Fitting an antibody to a Haloferacales metal-binding protein

How does an antibody cover greasy side chains when charged ones lie right beside them? This site on a metal-binding protein from Haloferacales poses that problem: its helices mix nonpolar and charged residues, and a neighbouring loop carries both phenylalanine and arginines. Burying nonpolar surface is generally favorable, while burying a charge without a partner is costly.

The target sequence: MKKTELVHLHALLVLLSERVVDQGIVDRSYFEPYAELDVTPVSFRARRDRHEEAVLLLAALLAAAVSDEYEPPPDVETIRTESDSTPSSHSSAPSS

The starting antibody Fv: VH: QVQLQQSGPRLVRPSQTLSLTCAISGDSISSFLREWSWIRQSPSRGLEWLGRTQKDYFWSNEYAVSVKSRITVNPDTSRNQFTLQLNSVTPEDTALYYCARVKVIPGGLPDFYWGQGTLVTVSS VL: QSALTQPASVSGSPGQSITISCTGTSSNIGDDGAVTWYQQHPDKAPKVLLYYTSYRASGVSSRFSGSKSGNTASLTISGLQAEDQADYHCSSLDDSLGDVFGGGTKLTVL

In silico complex, binder last:
Amino acid sequence: MKKTELVHLHALLVLLSERVVDQGIVDRSYFEPYAELDVTPVSFRARRDRHEEAVLLLAALLAAAVSDEYEPPPDVETIRTESDSTPSSHSSAPSS
Amino acid sequence: QVQLQQSGPRLVRPSQTLSLTCAISGDSISSFLREWSWIRQSPSRGLEWLGRTQKDYFWSNEYAVSVKSRITVNPDTSRNQFTLQLNSVTPEDTALYYCARVKVIPGGLPDFYWGQGTLVTVSS
Amino acid sequence: QSALTQPASVSGSPGQSITISCTGTSSNIGDDGAVTWYQQHPDKAPKVLLYYTSYRASGVSSRFSGSKSGNTASLTISGLQAEDQADYHCSSLDDSLGDVFGGGTKLTVL
């Protein structure tokens, strides 16, 4: 995929994430792991692999947010370590 | 049709803080897919990128290494503008200062826009 | 000193092609670094001509083209016209310094 195509995909995913937040499917903090990469579609000078990393993470967050299977919102640590299997009343999602 | 209107003092004394404002019309500083930057130009140093601010889920800033200890770029959503503050200026900070926007349009061409420039002289 | 090296001036006659070089290092242009080219007429702000090394910005004539090889990017202007007389700048991202610019090239159309 050319860098310009990758940046267009990155921008599309950002707009979809804004829509998902606007519709109340997740709250804005849900995308904090993406924001922490500090790479956005307007980072024209950022290397191709930085945009690839951002696209993959954002796609994974979006897929989880609209999945038919209900899951709690992820955070940076949860995403990196896979779904935490330790139960906690504060970190538990409602069962559905 | 975006427009960037720059304002601020044209003469600043050494050791003071240089403050410039870039007012935005035809767009919103809080919209996604925009980057808002300050760039300066002088005969001796040419073009220099100074810093940028952007809004995604959070505000984020990035500053040039050469000025990182002295610079702040502040968005102001209520006035739809962003500012440059450069502390402890010296005559070497004399330059023509620009603000600029980069906008990404998914599936389209990016839109690049620069303000008119403000010449700032640092002198006693 | 500019981190990217450009010739101070180049000249050409109407209808000719000219090339402006921009040479950096393996930490900027040479390491998958995207190159941006700017045109600046006197007393005007710079205007982006090319981004990502070879992609033309909106409204930019196909007479402007860009490429890079190793640590050197090139802006080529074919079919020179009087309005092409301007300063031309290049920029790239450096691994350590962030955004860096060339010193600029004055193009004179004879």

Antibody residues are marked HC for the heavy chain or LC for the light chain, and unmarked residues belong to the target. Numbering runs sequentially along each chain. All the structures here are computed predictions, and each outcome comes from scoring their interfaces, with nothing measured.

1. What happens with HC P106E, which puts a charge in place of a CDR-H3 proline resting on target A11 and L15? The variant is superior by the score and becomes the best design so far. The glutamate finds no lasting partner. Elsewhere, HC R52 gains a salt bridge to D38, LC T36 meets F44 and LC L93 meets A46, while HC V104 and HC P110 leave F44. The benefit may be indirect, with the loop settling differently once the rigid proline is gone.

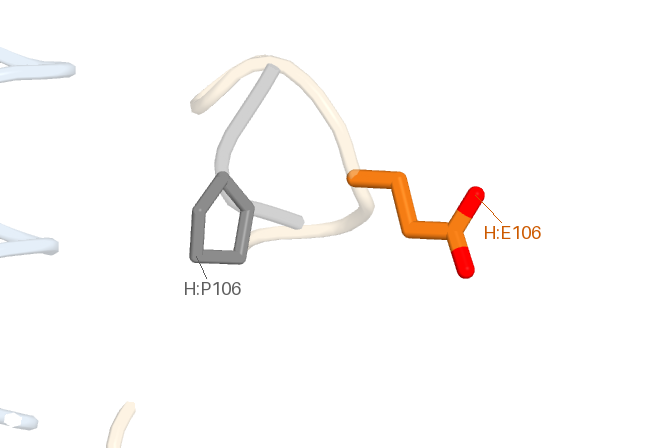
HC P106E is shown with the old binder laid onto the new pose, the old side chain gray and the new one orange; target residues, blue in close-ups, are too distant to appear here. In every panel, a dashed line is a polar contact in that particular model; a bond that most other predictions lack is treated as absent in the text.

2. In CDR-H2, HC F58 lies against target E32 and A35. Would a positive charge, through HC F58K, suit this spot better? The mutation is predicted to be neutral and is not kept. Lysine still touches A35 and forms a salt bridge with E36, but the E32 contact disappears, as do the contacts gained in step 1. These gains and losses may simply cancel.

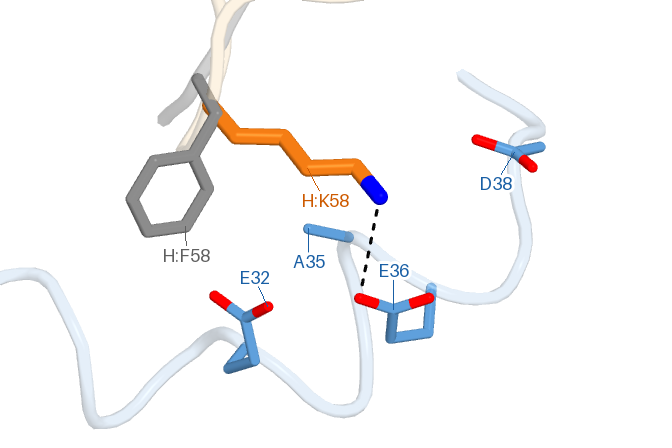
HC F58K is shown with target E32, A35, E36 and D38.

3. HC D56 in CDR-H2 touches target T40, while LC D32 in CDR-L1 holds R48 by a salt bridge and a hydrogen bond to its backbone. How do HC D56E and LC D32Q fare together? By the score, little changes, and both are set aside. The longer glutamate only grazes the target, and the glutamine lies against R47 and D49. LC D31 loses its salt bridge to R47, but new contacts, including HC Y57 with E18, may compensate.

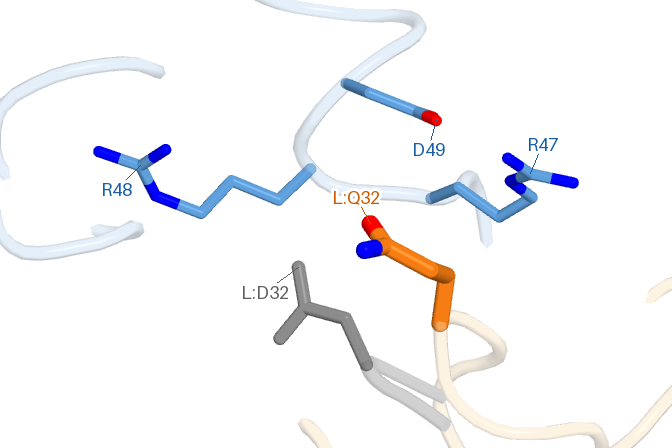
LC D32Q is shown with target R47, R48 and D49.

4. What if that same aspartate, bonded to target R48, becomes proline through LC D32P? The result is inferior by the score, so the aspartate stays. Proline rests on R47 without the bonds to R48, and the losses spread: LC D95 gives up its salt bridge to R47, LC L93 leaves A46, and HC Q54 no longer nestles against T40. Since glutamine is tolerated here, proline's constrained backbone is a likelier cause than the missing charge.

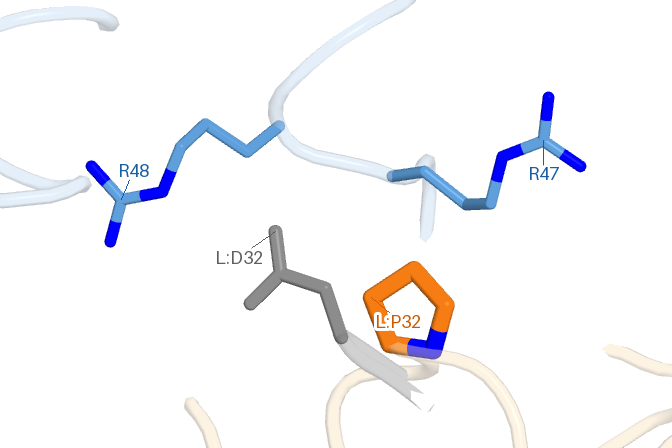
LC D32P is shown with target R47 and R48.

5. HC F32 in CDR-H1 covers target V14 and E18, and HC V102 in CDR-H3 touches F44. What comes of removing one ring and adding another, with HC F32Q and HC V102F? The pair is predicted to be deleterious and is dropped. Glutamine retains only E18, the new phenylalanine still meets F44, and the salt bridge from LC D31 to R47 is lost. Either reduced nonpolar cover or crowding near F44 could be responsible, and this step cannot separate them.

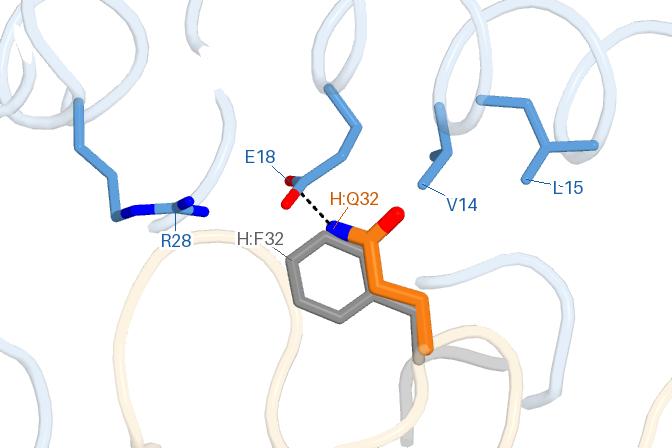
HC F32Q is shown with target V14, L15, E18 and R28.

6. LC D31 and LC D32 form salt bridges with target R47 and R48, respectively. How does removing both CDR-L1 charges, with LC D31N and LC D32S, affect the design? The prediction is neutral, and the best design so far stands. Both new residues merely brush R47, and HC R52 loses its bridge to D38. The CDR-L1 salt bridges may contribute little overall, as often happens where water competes for the charges.

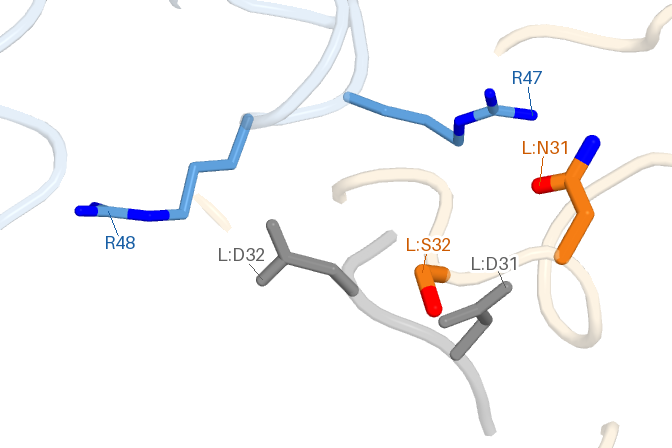
LC D31N and LC D32S are shown with target R47 and R48.

7. HC V104 in CDR-H3 sits on target P41 and V42, whereas LC G33 in CDR-L1 has no consistent partner. What do the larger side chains of HC V104R and LC G33Y bring? They give a design that is inferior by the score, and neither is kept. Arginine lies against H8 and A11 instead, and tyrosine leans on R47 and hydrogen-bonds to it. HC E35 leaves V42, and LC D31 loses its bridge to R47. Uncovering nonpolar P41 and V42 is a plausible cost, though replacing the glycine may also matter.

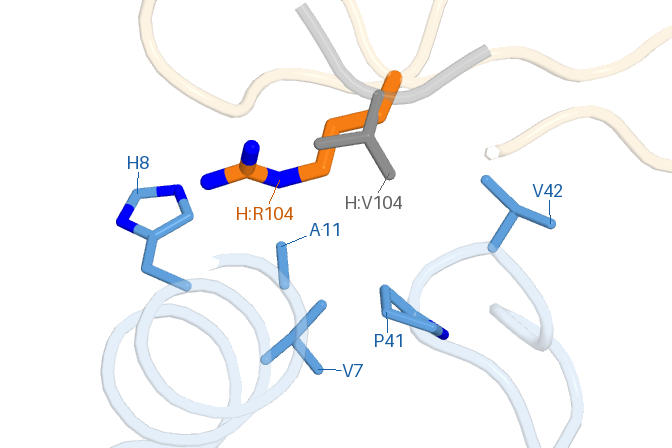
HC V104R is shown with target V7, H8, A11, P41 and V42.

8. LC A34 in CDR-L1 only skims target K3 and F44. Does removing its methyl group, with LC A34G, matter? It is predicted to be strongly beneficial, and this variant becomes the best design so far. Glycine itself just brushes K3 and R45, but the backbone of LC G33 now hydrogen-bonds to K3, LC D32 settles against R48, and HC P110 returns to F44. Salt bridges to R45, D38 and R47 are lost, from HC E35, HC R52 and LC D31. Glycine's small size and flexibility probably allow a closer fit that outweighs them.

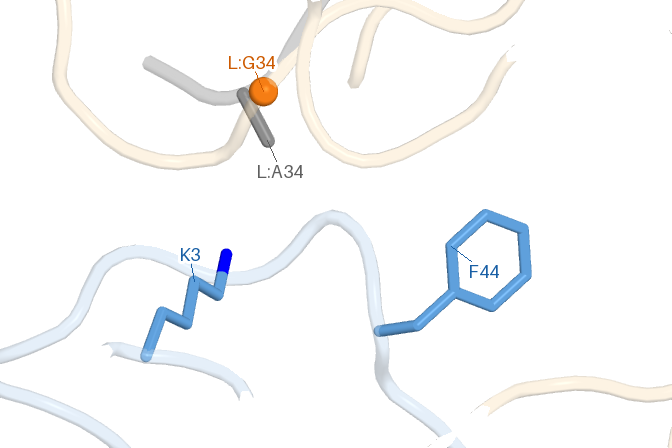
LC A34G is shown with target K3 and F44.

9. What happens when HC F32S shrinks the CDR-H1 ring over target V14 and E18 to a small polar group? The design is about level by the score, and phenylalanine is retained. Serine gives up the ring's contacts but hydrogen-bonds to E18, apparently a fair exchange. This casts some suspicion on HC V102F in step 5, although both the replacement and the surrounding design differ.

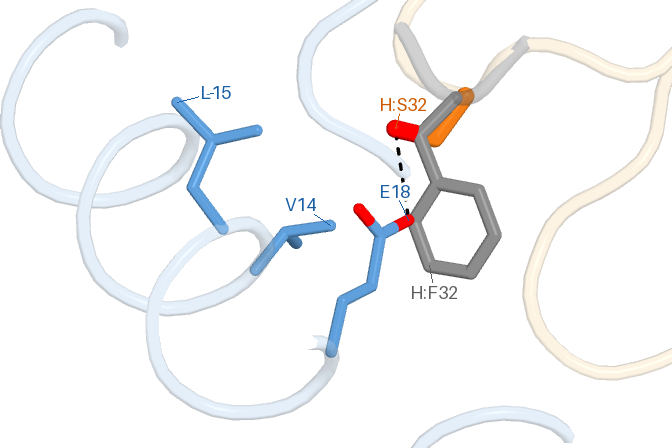
HC F32S is shown with target V14, L15 and E18.

10. HC G108 in CDR-H3 makes glancing contact with target T4, V7 and H8. What does a small side chain do there, in HC G108S? The variant is far inferior by the score and is discarded. Serine presses on H8 and HC R52 regains D38, but HC P110 leaves F44, and HC Y57 loses both its close fit against S17 and its backbone hydrogen bond to R28. The loop may need glycine's size or backbone angles to seat the heavy chain.

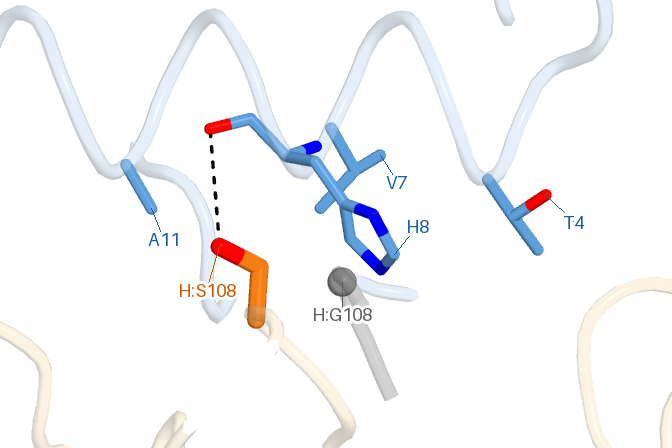
HC G108S is shown with target T4, V7, H8 and A11.

11. The framework residue LC Y51 lies at the fringe of target F44. How does the smaller ring of LC Y51H compare? It is predicted to be neutral, so tyrosine remains. Histidine makes no persistent contact, while neighbouring LC Y52 picks up V7. There seems to be little at this position to lose.

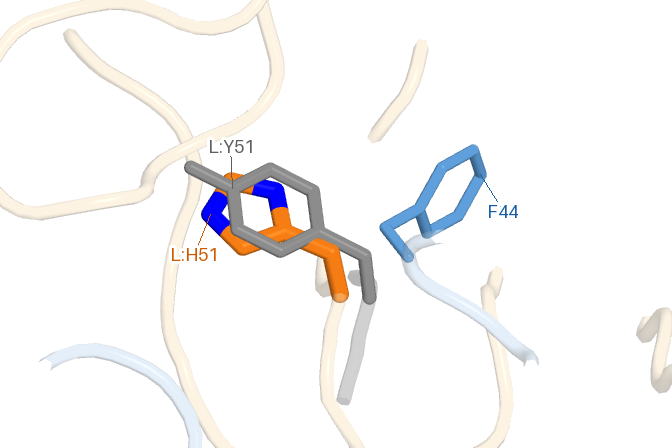
LC Y51H is shown with target F44.

12. Does the branching of a side chain count at HC L109, a CDR-H3 residue that lightly touches target T4? HC L109I comes out roughly even by the score and is not carried forward. Isoleucine has no regular contact with the target, although HC V104 now reaches V7. A conservative swap at such a marginal contact probably disturbs little.

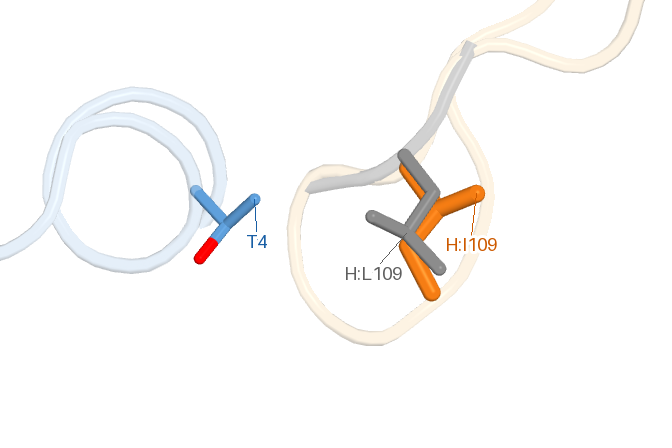
HC L109I is shown with target T4.

13. How does a branched nonpolar residue, introduced by HC F32I, compare with the ring on target V14 and E18? The predicted effect is neutral, leaving the best design so far unchanged. Isoleucine touches L15 and E18, trading one nonpolar neighbour for another. With phenylalanine, serine and isoleucine faring alike, this position appears permissive.

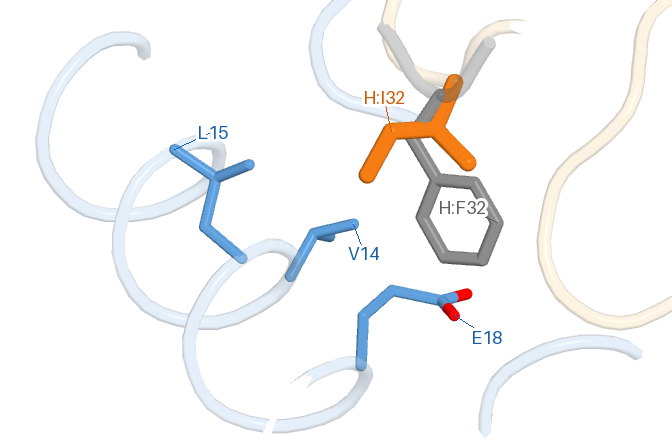
HC F32I is shown with target V14, L15 and E18.

14. HC K103 sits in CDR-H3 without a stable target contact. What follows from removing its positive charge with HC K103Q, given the target's arginines? The score scarcely distinguishes the two designs, and lysine stays. Glutamine makes only a faint contact with V42, which suggests that neither side chain contributes much to the interface.

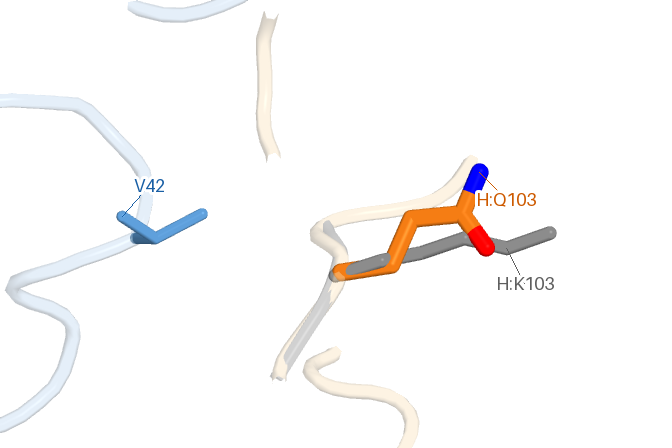
HC K103Q is shown with target V42.

15. HC Y57 in CDR-H2 lies against target S17, F31 and Y34, with a hydrogen bond to S17 and a backbone hydrogen bond to R28, while HC V104 covers P41 and V42. What if both become leucine, through HC Y57L and HC V104L? The pair is predicted to be beneficial and is kept. HC L57 loses the S17 hydrogen bond but preserves the other contacts and adds E18. HC L104 holds P41 and V42 and extends to V7. Elsewhere, HC F58 gains F31, HC F32 gains L15 and LC D32 makes a backbone hydrogen bond to K3, while HC F32 and HC L33 leave V14. Better nonpolar fit is a reasonable explanation, but neither mutation can be credited alone.

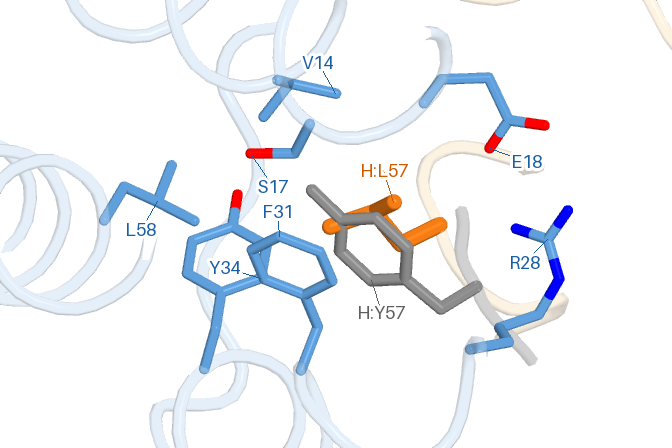
HC Y57L is shown with target V14, S17, E18, R28, F31, Y34 and L58.

The best design overall combines HC Y57L, HC V104L, HC P106E and LC A34G. It is far superior to the start by the score, and its interface is predicted with confidence.

Its sequence: VH: QVQLQQSGPRLVRPSQTLSLTCAISGDSISSFLREWSWIRQSPSRGLEWLGRTQKDLFWSNEYAVSVKSRITVNPDTSRNQFTLQLNSVTPEDTALYYCARVKLIEGGLPDFYWGQGTLVTVSS VL: QSALTQPASVSGSPGQSITISCTGTSSNIGDDGGVTWYQQHPDKAPKVLLYYTSYRASGVSSRFSGSKSGNTASLTISGLQAEDQADYHCSSLDDSLGDVFGGGTKLTVL

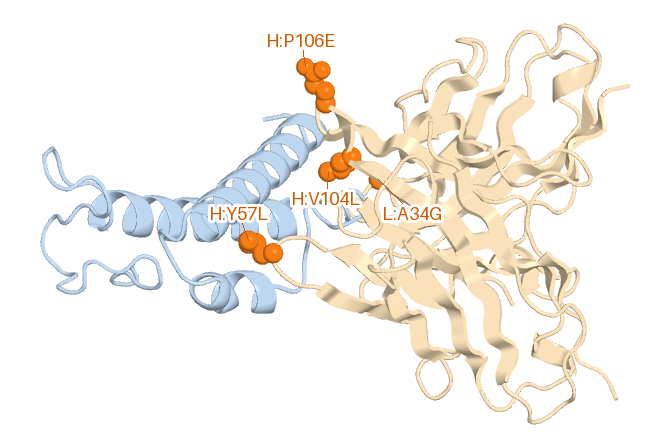
The whole final complex is shown with the target pale blue, the binder pale orange and the side chains that differ from the start as orange spheres.

So what does this target want from a binder? The predictions favor nonpolar cover for its nonpolar patches: HC L57 and HC F58 around F31, HC L33 on A11, L15 and P41, and HC L104 across V7, P41 and V42. Target F44 is surrounded by HC V102, HC P110, HC F112 and LC Y52. Acidic residues meet the arginines, with HC E35 and LC D99 at R45 and LC D95 at R47, though no step tests these directly. The charges at LC 31 and 32 appear dispensable, and HC 32 accepts quite different side chains.

The predictions also favor glycine at LC 34 and HC 108, where the largest effects arise, and glutamate over proline at HC 106. They argue against serine at HC 108, proline at LC 32, and the pairings of HC F32Q with HC V102F and HC V104R with LC G33Y. On this surface, room for the loops to settle appears to matter more than an extra salt bridge.